# Minibinder variants against ribosomal protein uS17

The target is small ribosomal subunit protein uS17 from Desulfurellales.

Target sequence: MSKLIKEGVVVSDKMDKTIVVEVETLIEHPKFHKYIKRRKKFKVHDEKNEARKGDRVKFIECRPISKDKHFRLLEITEKYVGLGDER

Starting binder sequence: SEEEYERALRLMEEVRELQRRAARLLERLVRRDGEDSEAARRAREKLQRIWRRLRDGLDAAKSYREKAEVFEEAARALRELIEEIERELQ

Backbone model:
Amino acid sequence: MSKLIKEGVVVSDKMDKTIVVEVETLIEHPKFHKYIKRRKKFKVHDEKNEARKGDRVKFIECRPISKDKHFRLLEITEKYVGLGDER
Amino acid sequence: SEEEYERALRLMEEVRELQRRAARLLERLVRRDGEDSEAARRAREKLQRIWRRLRDGLDAAKSYREKAEVFEEAARALRELIEEIERELQ
Repeated sequence: MSKLIKEGVVVSDKMDKTIVVEVETLIEHPKFHKYIKRRKKFKVHDEKNEARKGDRVKFIECRPISKDKHFRLLEITEKYVGLGDER
Repeated sequence: SEEEYERALRLMEEVRELQRRAARLLERLVRRDGEDSEAARRAREKLQRIWRRLRDGLDAAKSYREKAEVFEEAARALRELIEEIERELQ
């Protein structure tokens, strides 16, 4: 019951049933009294290969599926919509 | 052309807005009736079909004019879905 839902943007969908999701958080800089961005990437299990690069998704910690994969996809919250090749 | 690009961009932004609005309404429906309700399942299925058609259409489109047409179709479908969910929530 202490597992938290995480949300971020898919930055890679190259692997079968696996996406890489980048989560951005704000932390207070210890010296400058202002917030800075911290980004962390997570390997997330996508059983049905539903998510694509650019999608915004929710995912949650789960029992390890592999050494590097302890998260699974919960849902796609916003599908990427773009004009093309700037990604 | 630049006019075609600008039209595609405006329609893209409209689709993004409609997606967010549909998602908010679907969330309200799920909260009221549960994820497994007939109305919630039907709405989610329609949203997924809209996303699939949008993806396939954009993959096939070869010009900004064609992309604009794909976005226009998606916007119409999203507006219809939004209206359907709103009726369910009444």

None of these binders has been made or assayed; all structures and binding effects are predictions.

## V15H

Binder Val15, in helix 1, has no assignable contacts because the starting design cannot be placed reliably on the target. With histidine there, computed binding goes down. The placement remains uncertain, so contacts offer no explanation, and valine stays.

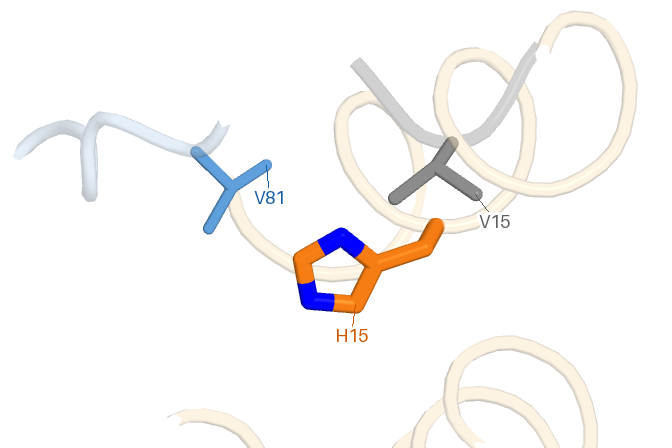
V15H near target Val81, with the old side chain gray, the new one orange and target residues blue. These views use one predicted model apiece and draw its polar contacts as dashes; the description keeps to bonds found in a majority of the models.

## M12L and L47R

Binder Met12 (helix 1) and Leu47 (helix 2) likewise have no known partners. The double variant is predicted to bind far better and becomes the parent. It has a well-defined pose, with Leu12 against target Val81, Gly82 and Leu83, and Arg47 in a salt bridge with target Glu75. Nonpolar packing and charge pairing may both help, but their contributions cannot be separated.

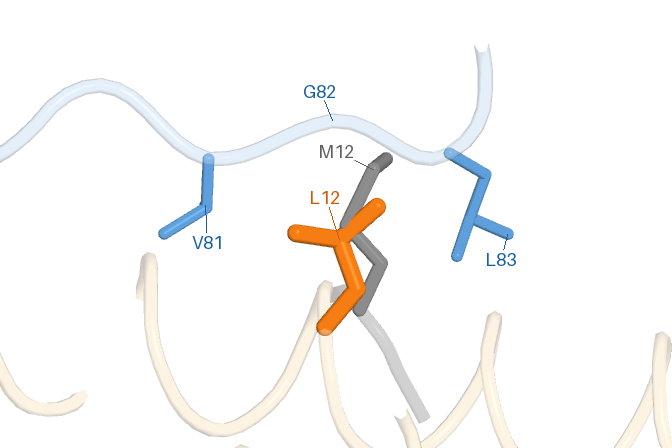
M12L beside target Val81, Gly82 and Leu83.

## L12A, W51L, K62R and E83R

Binder Leu12 covers target Val81 to Leu83, while Trp51 (helix 2) lies against target Ile76 and Lys79 and hydrogen-bonds to the Ile76 backbone. Binder Lys62 (loop) and Glu83 (helix 3) lack stable contacts. This variant is far inferior by the score and is discarded. Its pose is uncertain; shrinking two interface residues together could be responsible, as could either new arginine.

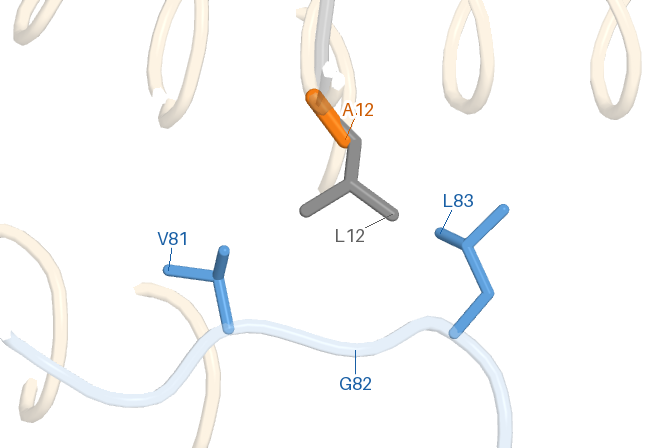
L12A overlaid on the parent's pose, with target Val81, Gly82 and Leu83.

## L58Q

Binder Leu58, in helix 2, only grazes target Val81. The glutamine variant is expected to be a stronger binder and is carried forward. Gln58 packs against Val81 and hydrogen-bonds to the backbone of target Tyr80 and Gly82, although binder Lys67 loses its bond to the target Leu83 backbone. The amide probably satisfies exposed backbone groups that leucine cannot.

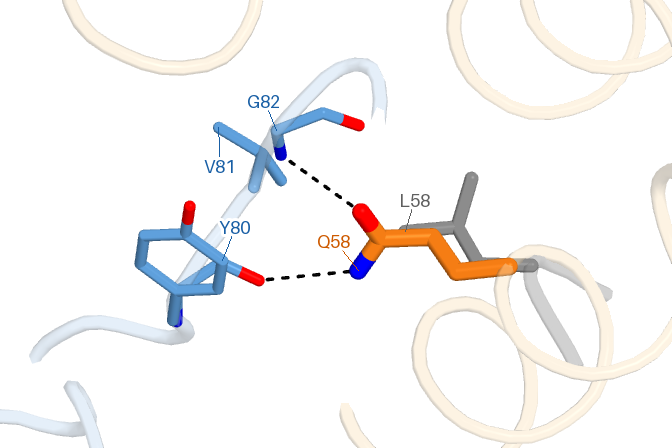
L58Q with target Tyr80, Val81 and Gly82.

## R16S

Binder Arg16, in helix 1, rests on target Val81 and hydrogen-bonds to its backbone. Serine here is predicted to bind worse, so arginine is retained. Ser16 merely brushes target Glu78 and Val81, apparently too short to replace those interactions. Binder Gln48 also loses its bond to the target Ile76 backbone, and binder Arg52 its salt bridge with target Glu50.

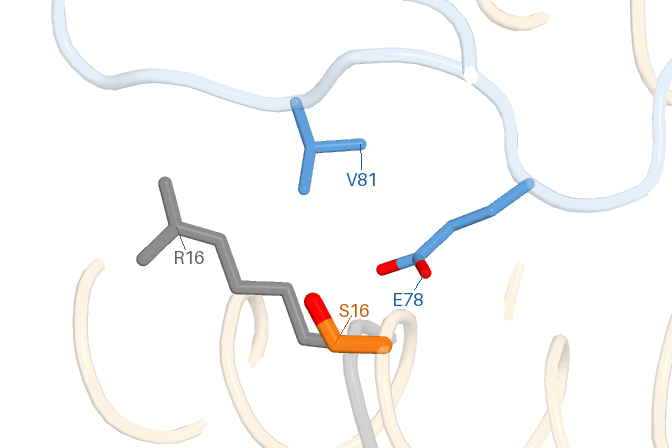
R16S near target Glu78 and Val81.

## Q19M and Q58K

Binder Gln19 (helix 1) lies along target Glu78 and Lys79, bonding to the Lys79 backbone, while binder Gln58 bonds to the backbone of target Tyr80 and Gly82. Computed binding goes down sharply, and the parent stands. No reliable pose emerges. Both mutations remove an amide that engages the target backbone, so either could account for the loss.

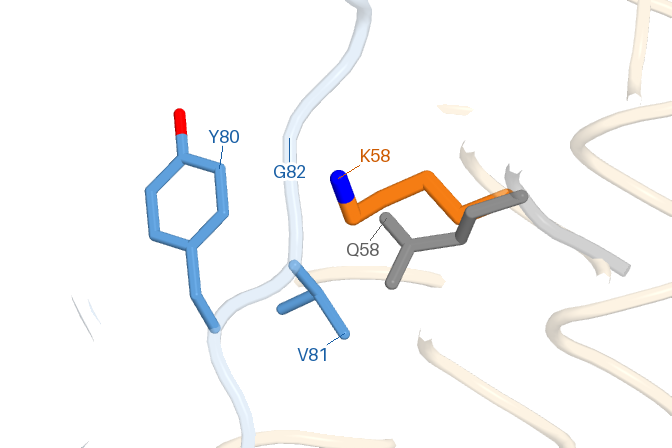
Q58K overlaid on the parent's pose, with target Tyr80, Val81 and Gly82.

## R44T

Binder Arg44, in helix 2, forms a salt bridge with target Glu75. The threonine variant is inferior by the score and is set aside. Short and uncharged, Thr44 makes no lasting contact, which suggests that this parent benefits from a long, positive side chain near Glu75.

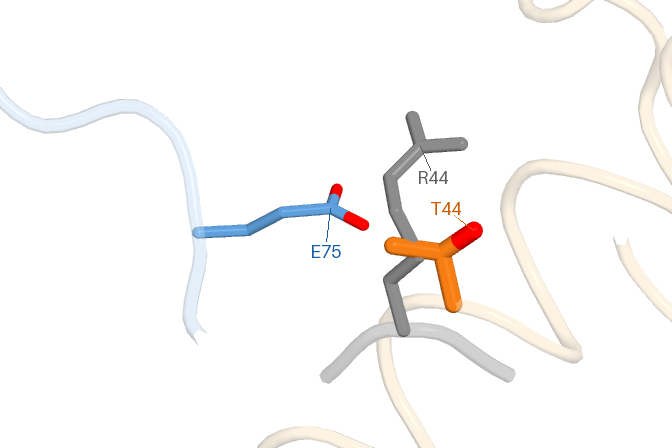
R44T near target Glu75.

## L12A

Binder Leu12, which touches target Val81, Gly82 and Leu83, is now mutated alone. Computed binding is essentially unchanged, and leucine stays. Ala12 hardly reaches Val81. Binder Leu54 and Gln58 lose their packing on that residue and Arg44 its salt bridge, while Arg55 gains contact with target Glu50. These changes do not explain the tolerance, but a large side chain at position 12 appears dispensable here.

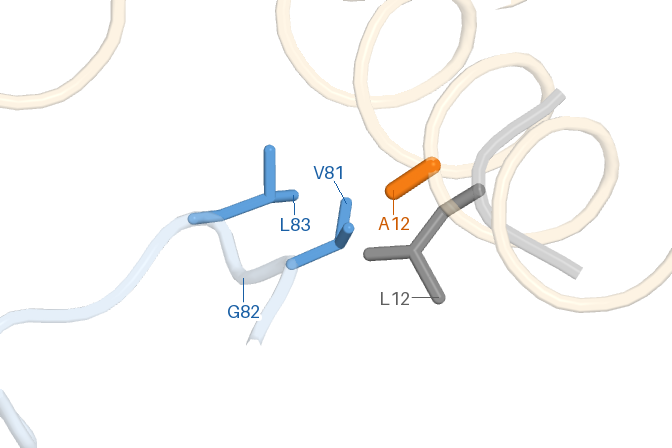
L12A beside target Val81, Gly82 and Leu83.

## Q58E

Binder Gln58 contacts target Val81 and the backbone on either side of it. With glutamate, the design is expected to be a much weaker binder and is dropped. It can no longer be placed with confidence. Glutamate has nearly the same shape but cannot donate a hydrogen bond, and its negative charge probably sits poorly against backbone carbonyls.

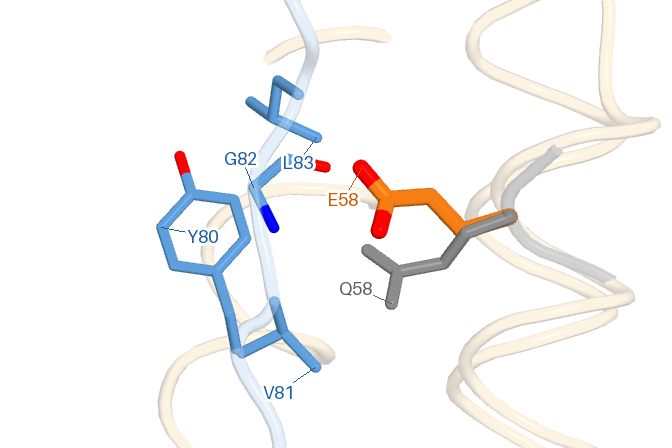
Q58E overlaid on the parent's pose, with target Tyr80 through Leu83.

## L9F, E27K, R55V and K67A

Binder Leu9 (helix 1) and Lys67 (helix 3) touch target Leu83. Binder Glu27 (helix 1) grazes target Lys58, and binder Arg55 (helix 2) lies against target Lys79 and the like-charged target Arg52. The variant is predicted to bind far worse and is not kept.

Phe9 still meets Leu83, but Ala67 scarcely does, Val55 retains only Lys79, and Lys27 brings positive charge near target Lys58. Binder Arg20 gains a salt bridge with target Glu78, while Arg44 loses Glu75 and both Gln48 and Trp51 lose their bonds to the target Ile76 backbone. Repulsion and thinner packing are plausible causes, though neither is isolated.

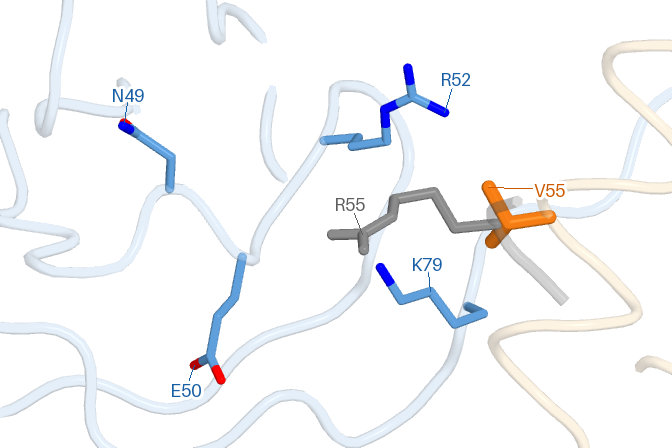
R55V with target Asn49, Glu50, Arg52 and Lys79.

## A8S, L12R, Q58D and F71L

Binder Ala8 (helix 1), Leu12, Gln58 and Phe71 (helix 3) all contact the target stretch from Tyr80 to Leu83. Computed binding goes down steeply, leaving the parent in place. Arg12 still touches Val81 and Leu83, but Ser8, Asp58 and Leu71 disengage. Binder Tyr5 and Leu54 lose their packing and Arg16 its backbone bond, while Arg55 gains a bond to the target Glu50 backbone. The grip on this loop seems to loosen, and the acid at position 58 recalls Q58E, without being separable from the other mutations.

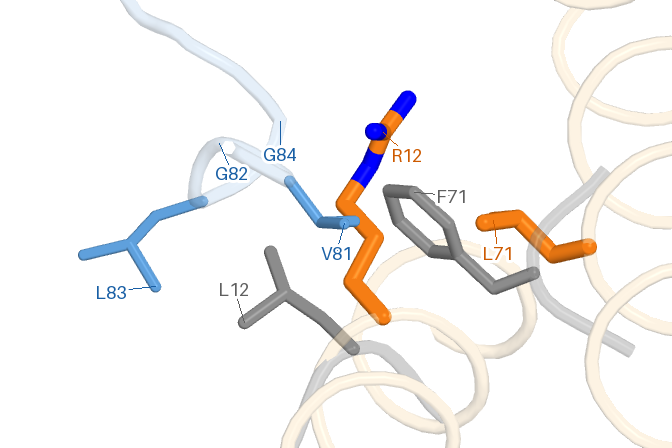
L12R and F71L with target Val81 through Gly84.

## A23S, R24E, E35Y and W51L

Binder Ala23 and Arg24 (helix 1) and Glu35 (loop) have no persistent contacts, whereas Trp51 touches target Ile76 and Lys79 and bonds to the Ile76 backbone. The variant is superior by the score and becomes the parent.

Ser23 hydrogen-bonds to target Glu78, Tyr35 packs against target Ile5 and bonds to Glu75, and Leu51 lies along target Ile76, Thr77 and Glu78. Binder Glu24 remains unengaged. Binder Glu27 now pairs with target Lys58 and Arg47 reaches target Thr77, although Arg44 loses its salt bridge. Broader coverage of the target strand may explain the gain, which belongs to the set as a whole.

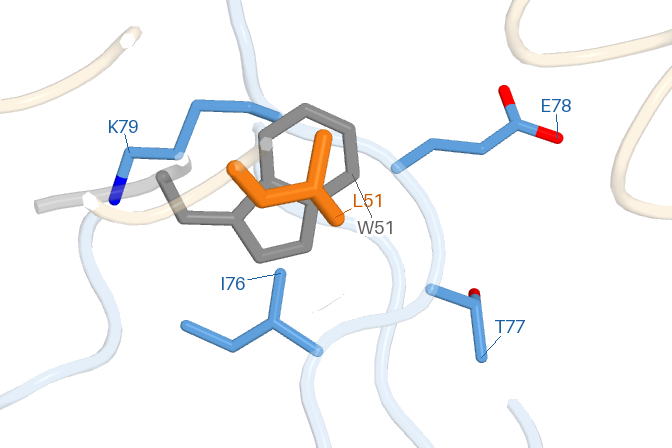
W51L along target Ile76, Thr77, Glu78 and Lys79.

## V15I, Y35R, R55V and Y64Q

Binder Val15 and Tyr64 (helix 3) lightly touch target Val81 and Leu83, respectively. Binder Tyr35 engages target Ile5 and Glu75, and Arg55 meets target Arg52 and Lys79. This combination is expected to be a far weaker binder and is rejected.

Ile15 and Gln64 remain marginal, and Val55 keeps only Lys79. Arg35 touches target Ile5 and Leu74 and pairs with Glu75, but approaches the positive target Lys58. Binder Arg44 and Lys67 regain their earlier polar contacts, while Ser23 loses its bond, Arg16 loses its packing and Leu51 shifts from Thr77 to Lys79. Repulsion may contribute, as may R55V, which also appeared in an earlier unfavorable set.

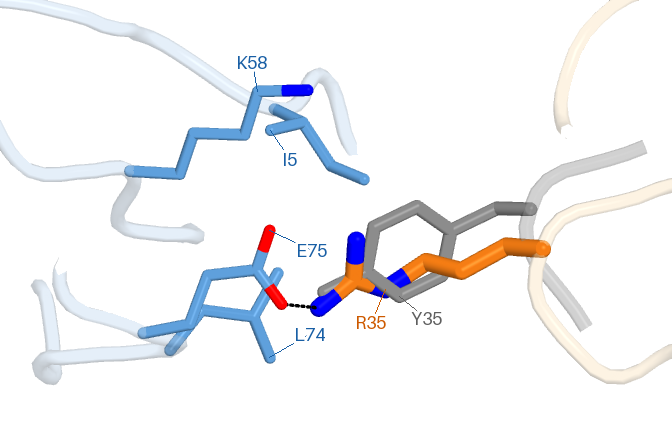
Y35R with target Ile5, Lys58, Leu74 and Glu75.

## R20K, R44L, L54R and F71A

Binder Arg20 (helix 1) and Arg44 just reach target Glu78 and Glu75, respectively. Binder Leu54 (helix 2) packs against target Lys79 and Val81, and Phe71 against Val81 and Leu83. The variant is far inferior by the score, has no dependable pose and is discarded. Placing a charge at position 54 and truncating Phe71 may dismantle the nonpolar surface around Val81, although neither is tested alone.

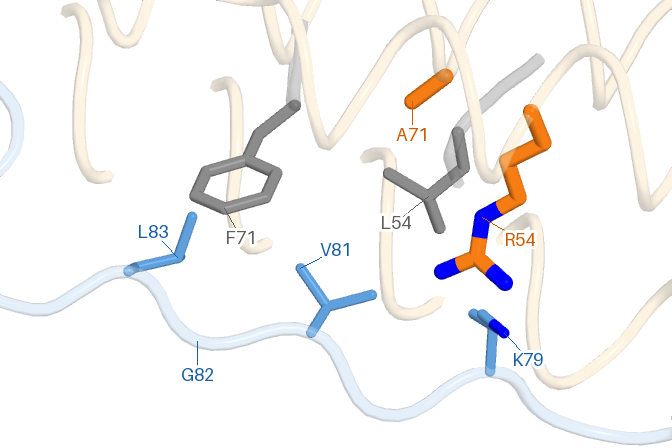
L54R and F71A with target Lys79, Val81, Gly82 and Leu83.

## R16L, E27K, R55W and K67F

Binder Arg16 bonds to the target Val81 backbone, and Glu27 pairs with target Lys58 while lying near target Glu7. Binder Arg55 touches target Arg52 and Lys79, and Lys67 touches Leu83. The variant is predicted to bind much worse, so the parent remains. With the pose unresolved, possible causes include the loss of the Arg16 hydrogen bond, charge reversal at position 27 and crowding by the new aromatic rings.

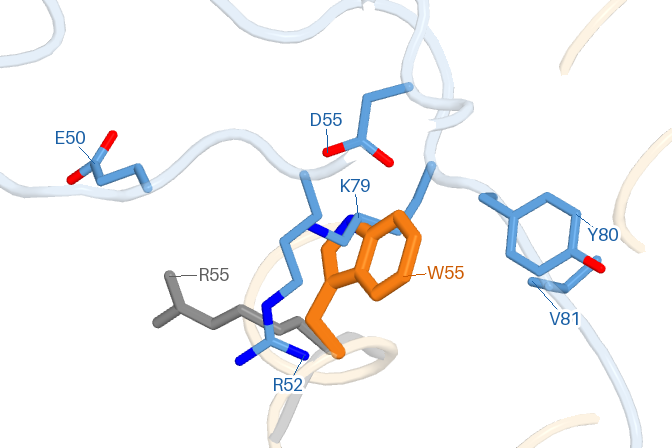
R55W overlaid on the parent's pose, near target Glu50, Arg52 and Lys79.

## R16N and Q19N

Binder Arg16 and Gln19 hydrogen-bond to the backbone of target Val81 and Lys79, respectively. Computed binding goes down by a wide margin, and neither mutation is adopted. The pose becomes uncertain. Asparagine can donate hydrogen bonds but may be too short here, and it is also less favorable in a helix.

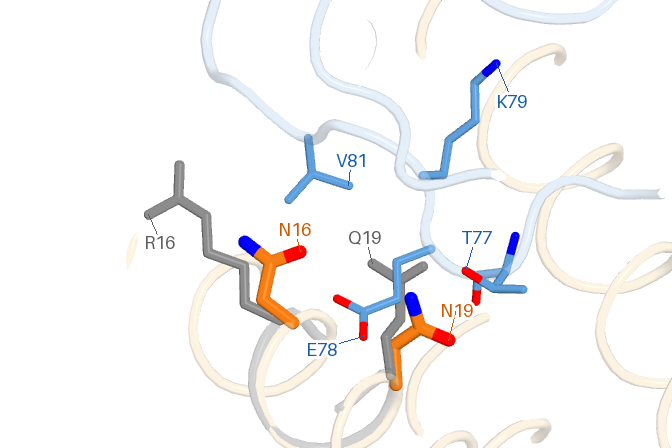
R16N and Q19N overlaid on the parent's pose, with target Thr77, Glu78, Lys79 and Val81.

## L51I and D59E

Binder Leu51 lies along target Ile76 to Glu78, and Asp59 (helix 2) forms a salt bridge with target Arg52. The variant is predicted to bind about as well as the parent, which is retained. Ile51 exchanges Glu78 for Lys79, and Glu59 keeps the salt bridge. Binder Tyr64 gains packing on target Leu83, while Arg55 loses it on target Arg52. Both mutations preserve side-chain character, which probably explains the tolerance.

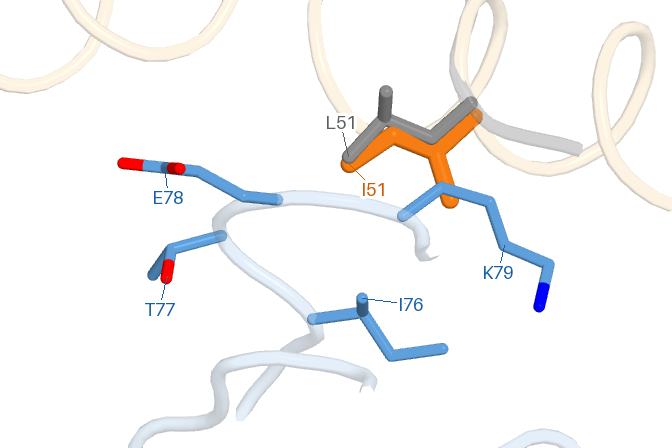
L51I along target Ile76, Thr77, Glu78 and Lys79.

## The best design

The best design carries M12L, A23S, R24E, E35Y, L47R, W51L and L58Q. It has a confidently modelled interface and is predicted to bind far better than the start.

Final sequence: SEEEYERALRLLEEVRELQRRASELLERLVRRDGYDSEAARRAREKRQRILRRLRDGQDAAKSYREKAEVFEEAARALRELIEEIERELQ

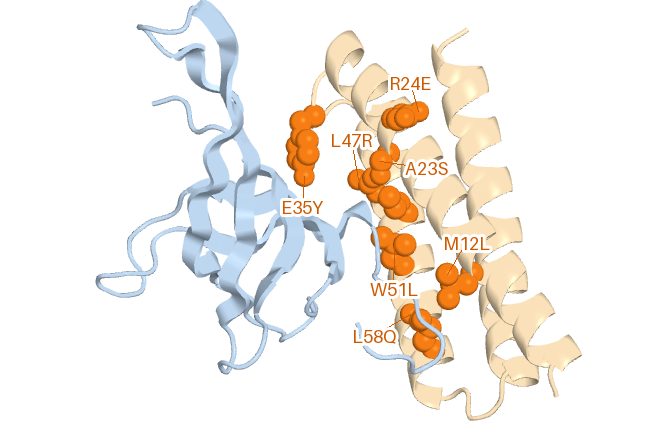
The final complex, with the target pale blue, the binder pale orange and side chains that differ from the start as orange spheres.

## What the predictions favor

The target's Lys79 to Leu83 loop appears to want long hydrogen-bond donors for its backbone, supplied by binder Arg16, Gln19 and Gln58. Single mutations support positions 16 and 58 most directly. Target Val81 and Leu83 are covered by largely nonpolar packing from binder Tyr5, Ala8, Leu9, Leu12, Leu54, Lys67 and Phe71, although position 12 tolerates alanine.

Along the adjoining strand, the favored design has an aliphatic side chain at binder position 51, with Arg47 and Tyr35 engaging target Glu75 and Ser23 bonding to target Glu78. Charge pairs complete the interface: binder Glu27 with target Lys58, binder Arg52 with target Glu50, and binder Asp59 with target Arg52.

The predictions argue most clearly against an acid at binder position 58 and a short side chain at 16. Combined mutations also caution against positive charge at 27 or 35, replacing Gln19 or Arg55, and removing nonpolar bulk at 54 and 71.